# Nanobody substitutions against 3-oxoacyl-[acyl-carrier-protein] reductase

A loop tyrosine stood out at this site on 3-oxoacyl-[acyl-carrier-protein] reductase, with side chains from the starting nanobody gathered around its ring. Every structure and effect on binding described here came from computation rather than experiment.

Target sequence: MSEADFEGRTVLVTGGSRGIGRACCLRLGKAGARVAVNYHSRADDALETARQVEALGAEAMTVQANVADETSVADMVARVNERLGSIDMLVNNAGIFEYVDHEHATLEHWKRTIEVNLTGLYIVTWAVKPQMIEKKFGRIVNMSSISALRPRPYGIAYAASKAGMIAFTQSTADALVSHNIRVNAVAPGLIETEIIDDVDQPTIDRLIDQTPMKRIGTPDEIADVVHYLLSEASRFMTGQTLVASGGRVMLP

Starting nanobody: EVQLVESGGGLVQPGGSLRLSCAASGFTLGRAAIGWFRQAPGQEREFVALIFGAVGIADYEDSAKGRFTISRDNAKNTVYLQMNSLKPEDTGVYFCAAKVAIPDTDEVVDYWGQGTQVTVSS

Modelled complex:
């Protein structure tokens, strides 16, 4: 939680062009990390994230990849290694959410969501972990959601993918701990992102009222939790999921 | 502020074709379920076609399969409905609609256009 926590470290953030991913890029850059900003389709937003990281005094690059495409991910990792060195830290944040009620749901919608959110998690992690294993150092944070813990009827595939991330976090943490690799997750609640900007005020007021802390969280507040889980302050934590929801979801 | 504006309706003979457009403003379509509903006089609105997700996975009501094609141009923030082999029972007001669910909540916000008339008659 200091300005030098990640001096000399390289982080890859998937889905880093905006929202929580951008906030993670900025937080980790402020703490001294070299930042690879991954994006799929929003190149201008990713360039803006990289510019803001550089304005904080950190090195940054943007890198295009589709996390669901193994060849694309392999190329991304190679480009990051060439420009910023080996990857010490990984934030798996890329994902999609699509509204689908059960009457219109198709196997194709299911496959698409699972492929990006869960298979993509596997693809990126498997592309990065060999270099972490070789150097006996790695810190991984997987971006889950409170939908993994309190699933809702309009996001069946999304909830399944985010719940799968929790099990993936636990299993990979156990499998990789002997290599000095820690793997943890964050389950954010309702966070101020671009999708909230399109929502009318009465709906926002209801969402706030349903949150014990009586406010919507910010991307920066999630990035703080990610920073903690990547830092030595959490050195005895692996396989854990931290819920950051203002109390919308509480674990026993 | 969020607006869905339909165009492309009109009068056509049976067997003809029309292309409907839905231009969105104040809203980015990439994460919404967006599509078309139609309403004949004295009837309820009925589902015609929807397009989902960034890559544009489509779903159609049974009578539209093979005749109608929904597509999306994300650069223009516009959704299209290509209607071929039109029949008199296709007559009605065609509404563009978008459904946006807020992740991790029970909230779904519906947006509707004003509608465009399609009339199929000889």
């Amino acid at each position: 939680m200091s300005e030098a926590d990640f001096e000399g470290r390289t982080v890859l953030v998937t889905g880093g062009s905006r929202g929580i991913g951008r906030a993670c890029c900025l937080r980790l850059g402020k703490a001294g990390a070299r930042v690879a900003v991954n994006y799929h389709s929003r190149a201008d937003d990713a360039l803006e994230t990289a510019r803001q990281v550089e304005a904080l005094g950190a090195e940054a690059m943007t890198v295009q990849a589709n996390v669901a495409d193994e060849t694309s991910v392999a190329d991304m990792v190679a480009r990051v290694n060439e420009r910023l060195g080996s990857i010490d830290m990984l934030v798996n944040n890329a994902g999609i959410f699509e509204y689908v009620d059960h009457e219109h749901a198709t196997l194709e919608h299911w496959k698409r969501t699972i492929e990006v959110n869960l298979t993509g998690l596997y693809i990126v992690t498997w592309a990065v972990k060999p270099q972490m294993i070789e150097k006996k150092f790695g810190r991984i944070v997987n971006m889950s959601s409170i939908s993994a813990l309190r699933p809702r009827p309009y996001g069946i595939a999304y909830a399944a993918s985010k719940a799968g991330m929790i099990a993936f976090t636990q299993s990979t943490a156990d499998a990789l701990v002997s290599h000095n690799i820690r793997v943890n997750a964050v389950a954010p609640g309702l966070i101020e992102t671009e999708i909230i900007d399109d929502v009318d005020q009465p709906t926002i007021d209801r969402l706030i009222d349903q949150t014990p802390m009586k406010r919507i969280g910010t991307p920066d507040e999630i990035a703080d939790v990610v920073h903690y889980l990547l830092s030595e302050a959490s050195r005895f934590m692996t396989g854990q999921t931290l819920v950051a929801s203002g109390g919308r979801v509480m674990l026993p | 502020e969020v607006q869905l504006v339909e165009s492309g309706g009109g009068l056509v003979q049976p067997g003809g074709s029309l292309r409907l457009s839905c231009a969105a403003s104040g809203f980015t379509l990439g994460r919404a379920a967006i599509g078309w509903f139609r309403q004949a006089p004295g009837q309820e609105r009925e589902f015609v076609a929807l397009i989902f997700g960034a890559v544009g996975i489509a779903d159609y009501e049974d009578s539209a399969k093979g005749r109608f094609t929904i597509s999306r141009d994300n650069a223009k923030n516009t959704v299209y409905l290509q209607m071929n082999s039109l029949k008199p029972e296709d007559t009605g007001v065609y509404f563009c609609a978008a459904k946006v669910a807020i992740p991790d909540t029970d909230e779904v916000v519906d947006y509707w256009g004003q509608g465009t008339q399609v009339t199929v008659s000889s």

Numbering ran sequentially along each chain, not by an antibody scheme. The tyrosine, target Tyr99, met the binding loops CDR1 and CDR3, while CDR2 lay near target His104 and His109. Each round made substitutions in the working design, the best nanobody so far.

## Round 1: Ile57Glu + Ile102Glu

With Ile57Glu + Ile102Glu, predicted binding suffered severely. In CDR2, Ile57 had rested against target Glu108 and His109; in CDR3, Ile102 had touched target Val199 and Leu207. The variant could not be placed reliably, but one new carboxylate plausibly faced another acid, and the other a hydrophobic patch.

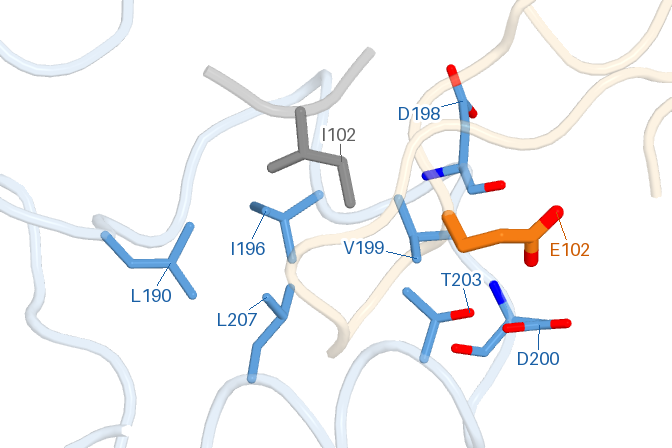
Ile102Glu overlaid on the earlier pose near target Val199 and Leu207, with the old side chain gray, the new orange and target residues blue. Only one of the repeated predictions is pictured each time, with dashes for its possible hydrogen bonds; only those that persist from model to model count as bonds in the text.

## Round 2: Arg31Trp + Thr105Tyr

Predicted affinity after Arg31Trp + Thr105Tyr improved, making this the working design. In CDR1, Arg31 had only grazed the surface, whereas Trp31 met target Ile195. In CDR3, Tyr105 kept target Leu207, added target Leu190 and Ile196, and hydrogen-bonded through its backbone to target Tyr154. Covering more hydrophobic surface may have helped, although the pose also shifted.

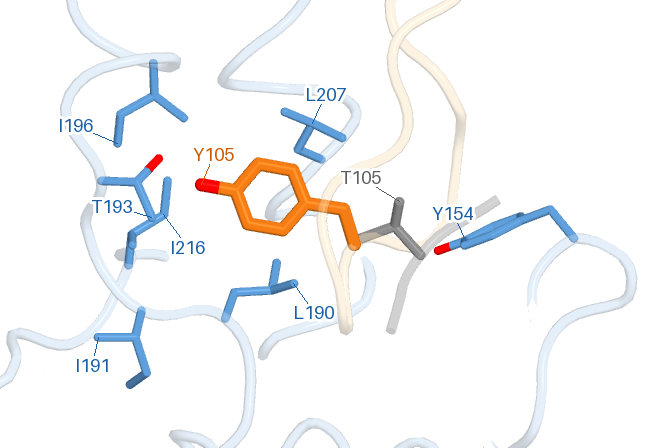
Thr105Tyr among target Tyr154, Leu190, Ile196 and Leu207.

## Round 3: Val55Pro + Tyr105Glu

Against Val55Pro + Tyr105Glu, the working design held the predicted advantage. CDR2 position 55 traded target Val100 and His109 for Glu98. Binder Glu105 formed a salt bridge with target Arg248 but lost target Leu190 and Ile196, suggesting that the charge pair did not repay the lost packing.

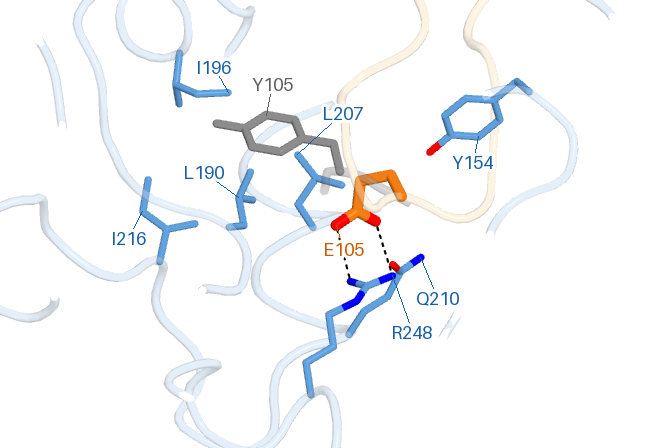
Tyr105Glu near target Leu190, Leu207 and Arg248.

## Round 4: Ala54Asp + Val55Leu + Ala101Phe

As for Ala54Asp + Val55Leu + Ala101Phe, modelled binding suffered greatly. In CDR2, Ala54 had adjoined target Glu98, and Val55 target Val100 and His109. In CDR3, Ala101 had nestled among target Phe97, Tyr99 and Tyr154. No dependable complex emerged, so charge repulsion at 54 and crowding at 101 remained conjectures.

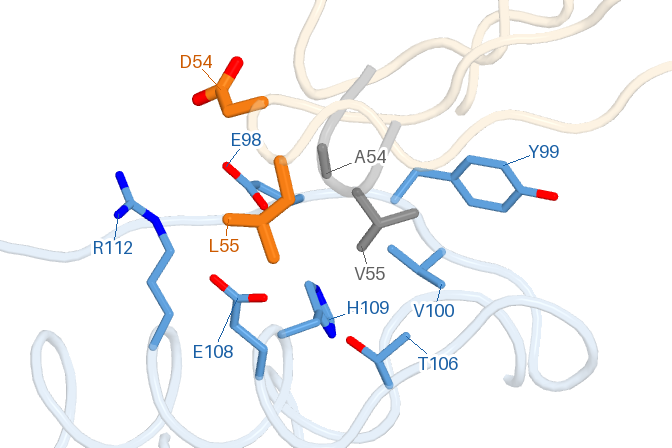
Ala54Asp + Val55Leu near target Glu98, Val100, His109 and Arg112.

## Round 5: Ala54His + Val108Trp

Computed affinity after Ala54His + Val108Trp fell sharply. Binder Ala54 had touched target Glu98 and made a backbone hydrogen bond to target Arg112, while CDR3's Val108 had leaned on target Tyr99. The larger rings may not have fitted, but the model gave no trustworthy arrangement to inspect.

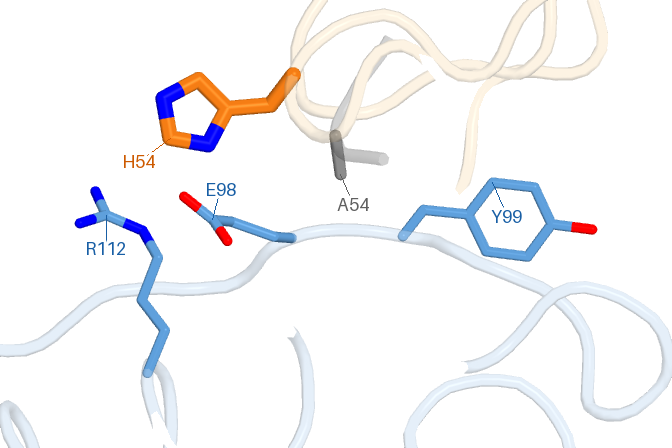
Ala54His beside target Glu98, Tyr99 and Arg112.

## Round 6: Val55Thr + Tyr105Thr

Val55Thr + Tyr105Thr took the predicted advantage over the working design and replaced it. Threonine resembles valine in shape but carries a hydroxyl: Thr55 kept target His109, touched target Thr106 and hydrogen-bonded to the backbone of target His104. The restored Thr105 retained target Leu190 and Leu207, and binder Asp106 gained a salt bridge with target Arg152. The polar contacts may have outweighed the lost ring, though neither substitution was tested alone.

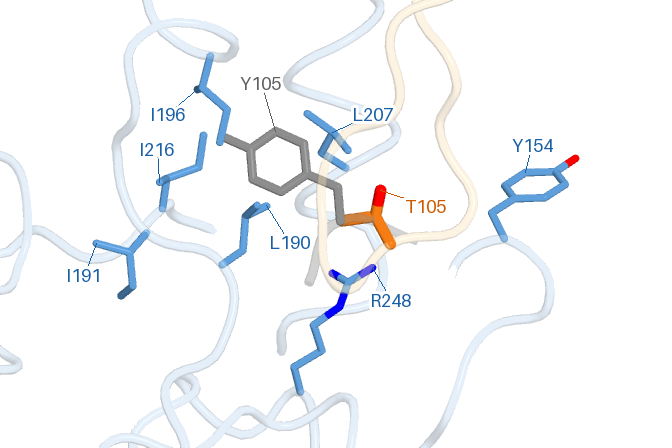
Tyr105Thr near target Leu190, Ile196 and Leu207.

## Round 7: Ala101Gly + Asp106Glu

With Ala101Gly + Asp106Glu, both in CDR3, predicted binding suffered badly. Lacking a methyl group, Gly101 scarcely reached target Phe97 and Tyr99. Glu106 preserved the salt bridge to target Arg152, but binder Gly30 lost its backbone hydrogen bond with target Tyr99. Glycine's flexibility or glutamate's extra length could have unsettled the loop.

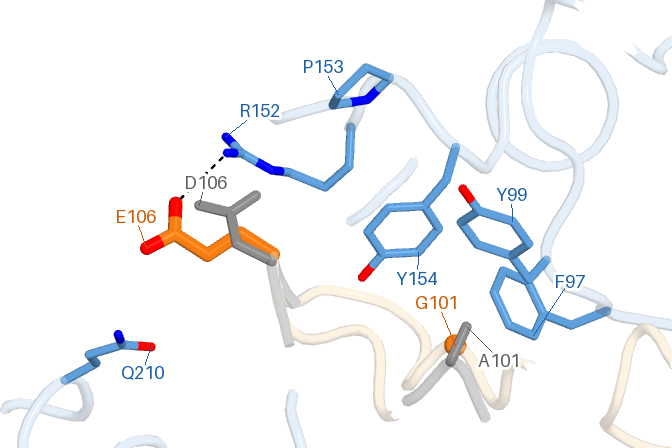
Ala101Gly + Asp106Glu near target Phe97, Tyr99 and Arg152.

## Round 8: Trp31Arg + Ala32Val + Thr55Val

Expected affinity after Trp31Arg + Ala32Val + Thr55Val was greatly reduced. In a shifted pose, position 31 left target Phe97 and Ile195 for a salt bridge with target Asp198, approaching the like-charged target Arg18. Neighbouring position 32 hardly engaged before or after, and Val55 lost the hydrogen bond to target His104. Repulsion and weaker CDR2 anchoring were both possible causes.

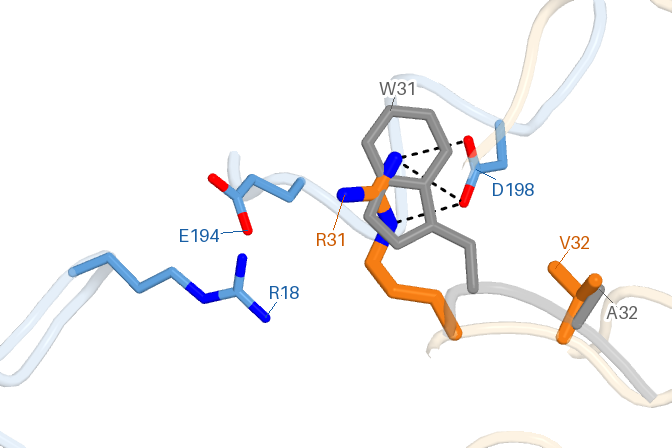
Trp31Arg + Ala32Val near target Arg18, Glu194 and Asp198, with the old binder overlaid on the new pose.

## Round 9: Ile102Trp + Val109Asp

Between Ile102Trp + Val109Asp and the working design, the prediction favored the latter. Position 102 exchanged target Ile195, Ile196 and Leu207 for target Val199 and Thr203. CDR3 position 109, previously peripheral, gained a salt bridge with target Arg206. The broad indole perhaps fitted the hydrophobic patch less well than branched isoleucine.

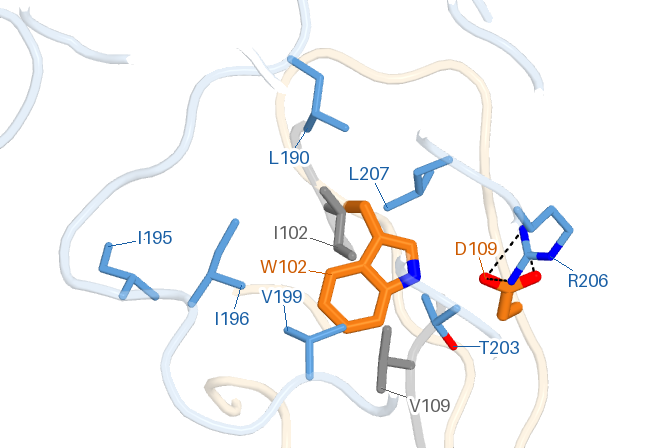
Ile102Trp + Val109Asp near target Ile196, Val199, Arg206 and Leu207.

## Round 10: Ala33Phe + Val100Glu + Asp104Tyr

In the case of Ala33Phe + Val100Glu + Asp104Tyr, computed binding suffered heavily. CDR1's Ala33 had touched target Tyr99. In CDR3, Val100 had met target Ile195, and Asp104 had hydrogen-bonded to target Ser145 and Ser147. Added bulk, misplaced charge or lost hydrogen bonds could each have mattered; without a credible pose, they were inseparable.

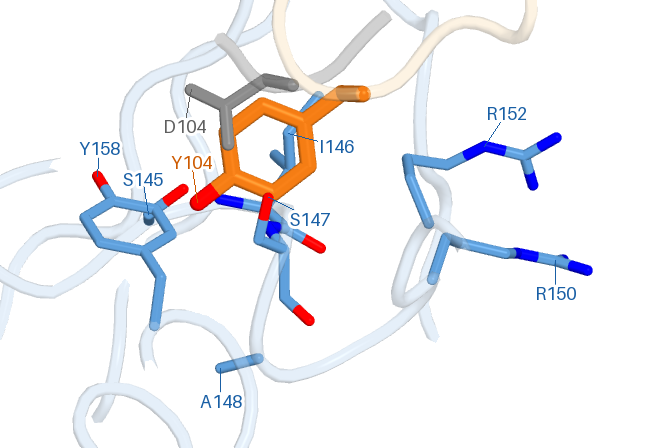
Asp104Tyr overlaid on the earlier pose near target Ser145, Ile146 and Ser147.

## Round 11: Asp104Leu + Asp106Pro

Predicted affinity after Asp104Leu + Asp106Pro dropped steeply. The variant's placement was uncertain, but chemistry suggested a reason: leucine's side chain could not hydrogen-bond to target Ser145 and Ser147, and proline could not pair with the charge of target Arg152.

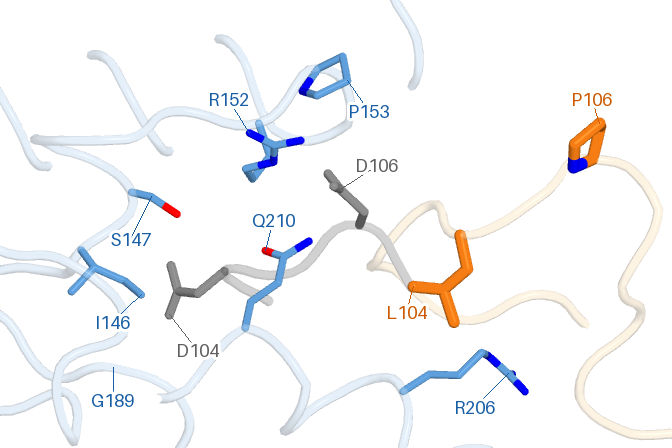
Asp104Leu + Asp106Pro overlaid on the earlier pose near target Ile146, Ser147 and Arg152.

## Round 12: Trp31Arg + Ala33Val + Ile57Val

The predicted advantage went to Trp31Arg + Ala33Val + Ile57Val, which became the working design. Arg31 merely brushed target Phe97 and Ile195, where tryptophan had packed. Val33 stayed on target Tyr99, Val57 kept target His104 but lost target Thr106, and binder Phe52 gained target Asp101. Valine may have filled the space at 33 better, but the contacts did not clearly explain the gain.

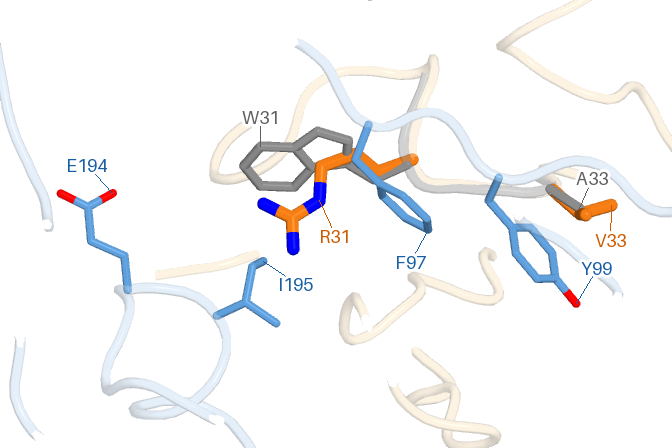
Trp31Arg + Ala33Val near target Phe97, Tyr99 and Ile195.

## Round 13: Ala101Lys + Tyr111Arg

With Ala101Lys + Tyr111Arg, modelled binding suffered severely. Ala101 had sat against target Phe97 and Tyr99, and Tyr111, at the end of CDR3, against target Asp198. No convincing pose resulted. Arginine might have suited the aspartate, but a long, charged lysine seemed ill matched to the aromatic niche.

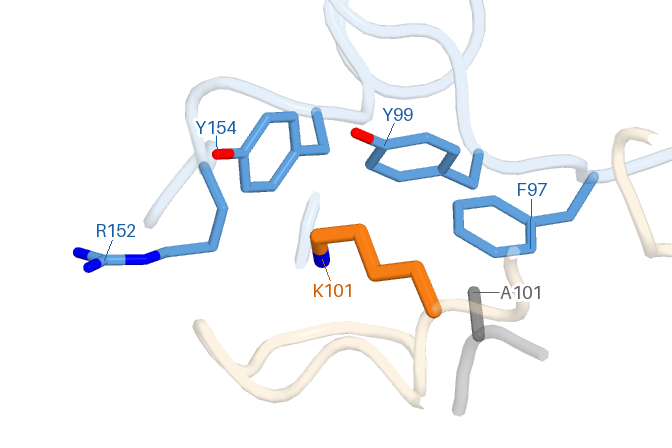
Ala101Lys near target Phe97, Tyr99, Arg152 and Tyr154.

## Round 14: Ala101Val + Val108Tyr

Computed affinity after Ala101Val + Val108Tyr was essentially unchanged, and the working design stayed. Val101 kept target Phe97 and Tyr99 and added target Tyr154, while Tyr108 added a hydrogen bond to the existing contact with target Tyr99. Both were apparently accommodated, yet the extra contacts brought no net benefit.

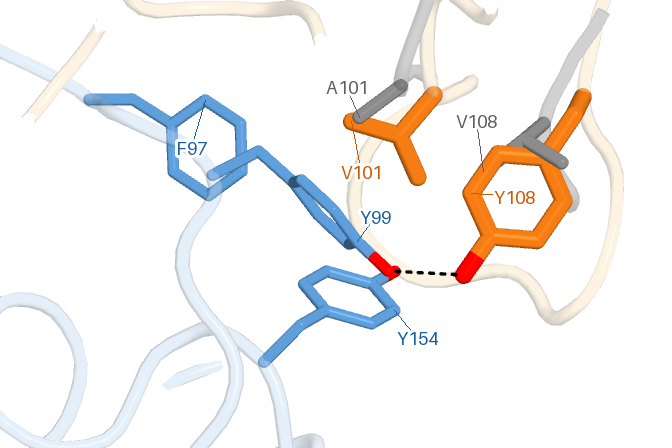
Ala101Val + Val108Tyr beside target Phe97, Tyr99 and Tyr154.

## Round 15: Gly30Met + Thr55Gly + Asp104Glu

Against Gly30Met + Thr55Gly + Asp104Glu, the working design had a large predicted advantage. CDR1's Met30 kept the backbone bond with target Tyr99 and touched target Glu98. Gly55 gave up the hydrogen bond to target His104 and contacts with target Val100, Ala105, Thr106 and His109. Glu104 still bonded to target Ser145 but swapped target Ser147 for Tyr158. Emptying position 55 looked costly, though the longer acid may have contributed.

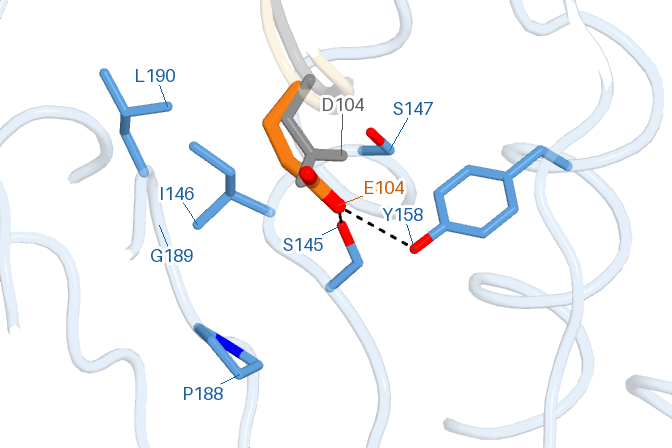
Asp104Glu near target Ser145, Ile146, Ser147 and Tyr158.

## Round 16: Ala54Tyr + Thr105Asn

As for Ala54Tyr + Thr105Asn, predicted binding suffered greatly. Tyr54 lay against target Glu98 and Arg112 but lost the backbone hydrogen bond to the latter. The more polar Asn105 left target Leu207 and bonded to the backbone of target Ile191. The pose moved, perhaps to accommodate the ring, and binder Gly30 lost its bond with target Tyr99.

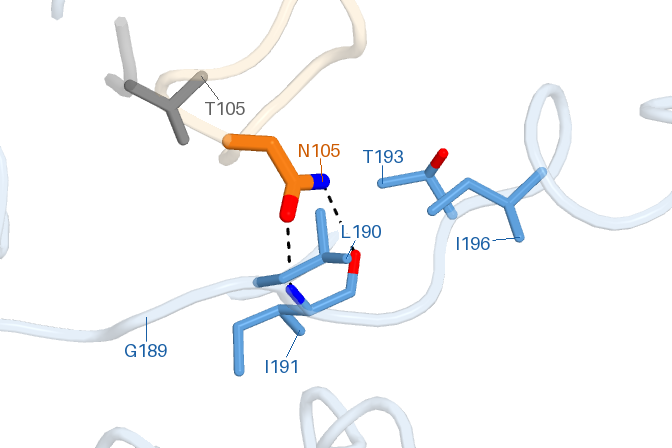
Thr105Asn near target Leu190, Ile191 and Ile196, with the old binder overlaid on the new pose.

## The best design and the target's preferences

The best design overall came from round 12: EVQLVESGGGLVQPGGSLRLSCAASGFTLGRAVIGWFRQAPGQEREFVALIFGATGVADYEDSAKGRFTISRDNAKNTVYLQMNSLKPEDTGVYFCAAKVAIPDTDEVVDYWGQGTQVTVSS

It differed from the start by Ala33Val + Val55Thr + Ile57Val and was predicted to bind far better, with moderate confidence in its modelled interface.

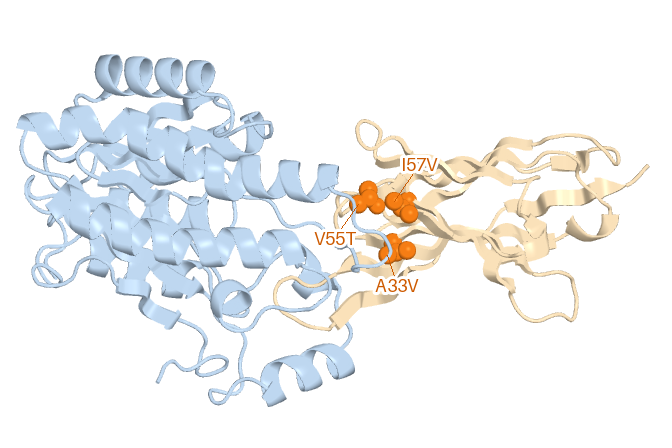
The final complex, with the target pale blue, the binder pale orange and side chains differing from the start as orange spheres.

Around target Phe97 and Tyr99, the predictions favored compact hydrophobic side chains: valine at binder position 33 and alanine at 101, alongside Gly30's backbone hydrogen bond. Valine at 101 with tyrosine at 108 was tolerated. In CDR2, they favored a small Ala54, a Thr55 that both packed and hydrogen-bonded, and Phe52 and Val57 against target His104.

In CDR3, they favored Ile102 and Thr105 on the hydrophobic patch around target Leu207, Asp104 facing target Ser145 and Ser147, and Asp106 paired with target Arg152. Binder Glu107, never varied, paired with target Arg206.

Because substitutions always came in groups, individual preferences remained inferences. Taken together, the predictions argued against bulk or charge at binder position 54, glycine or large residues at 101, replacing Asp104, and trading hydrophobic packing for charge, even when a new salt bridge formed.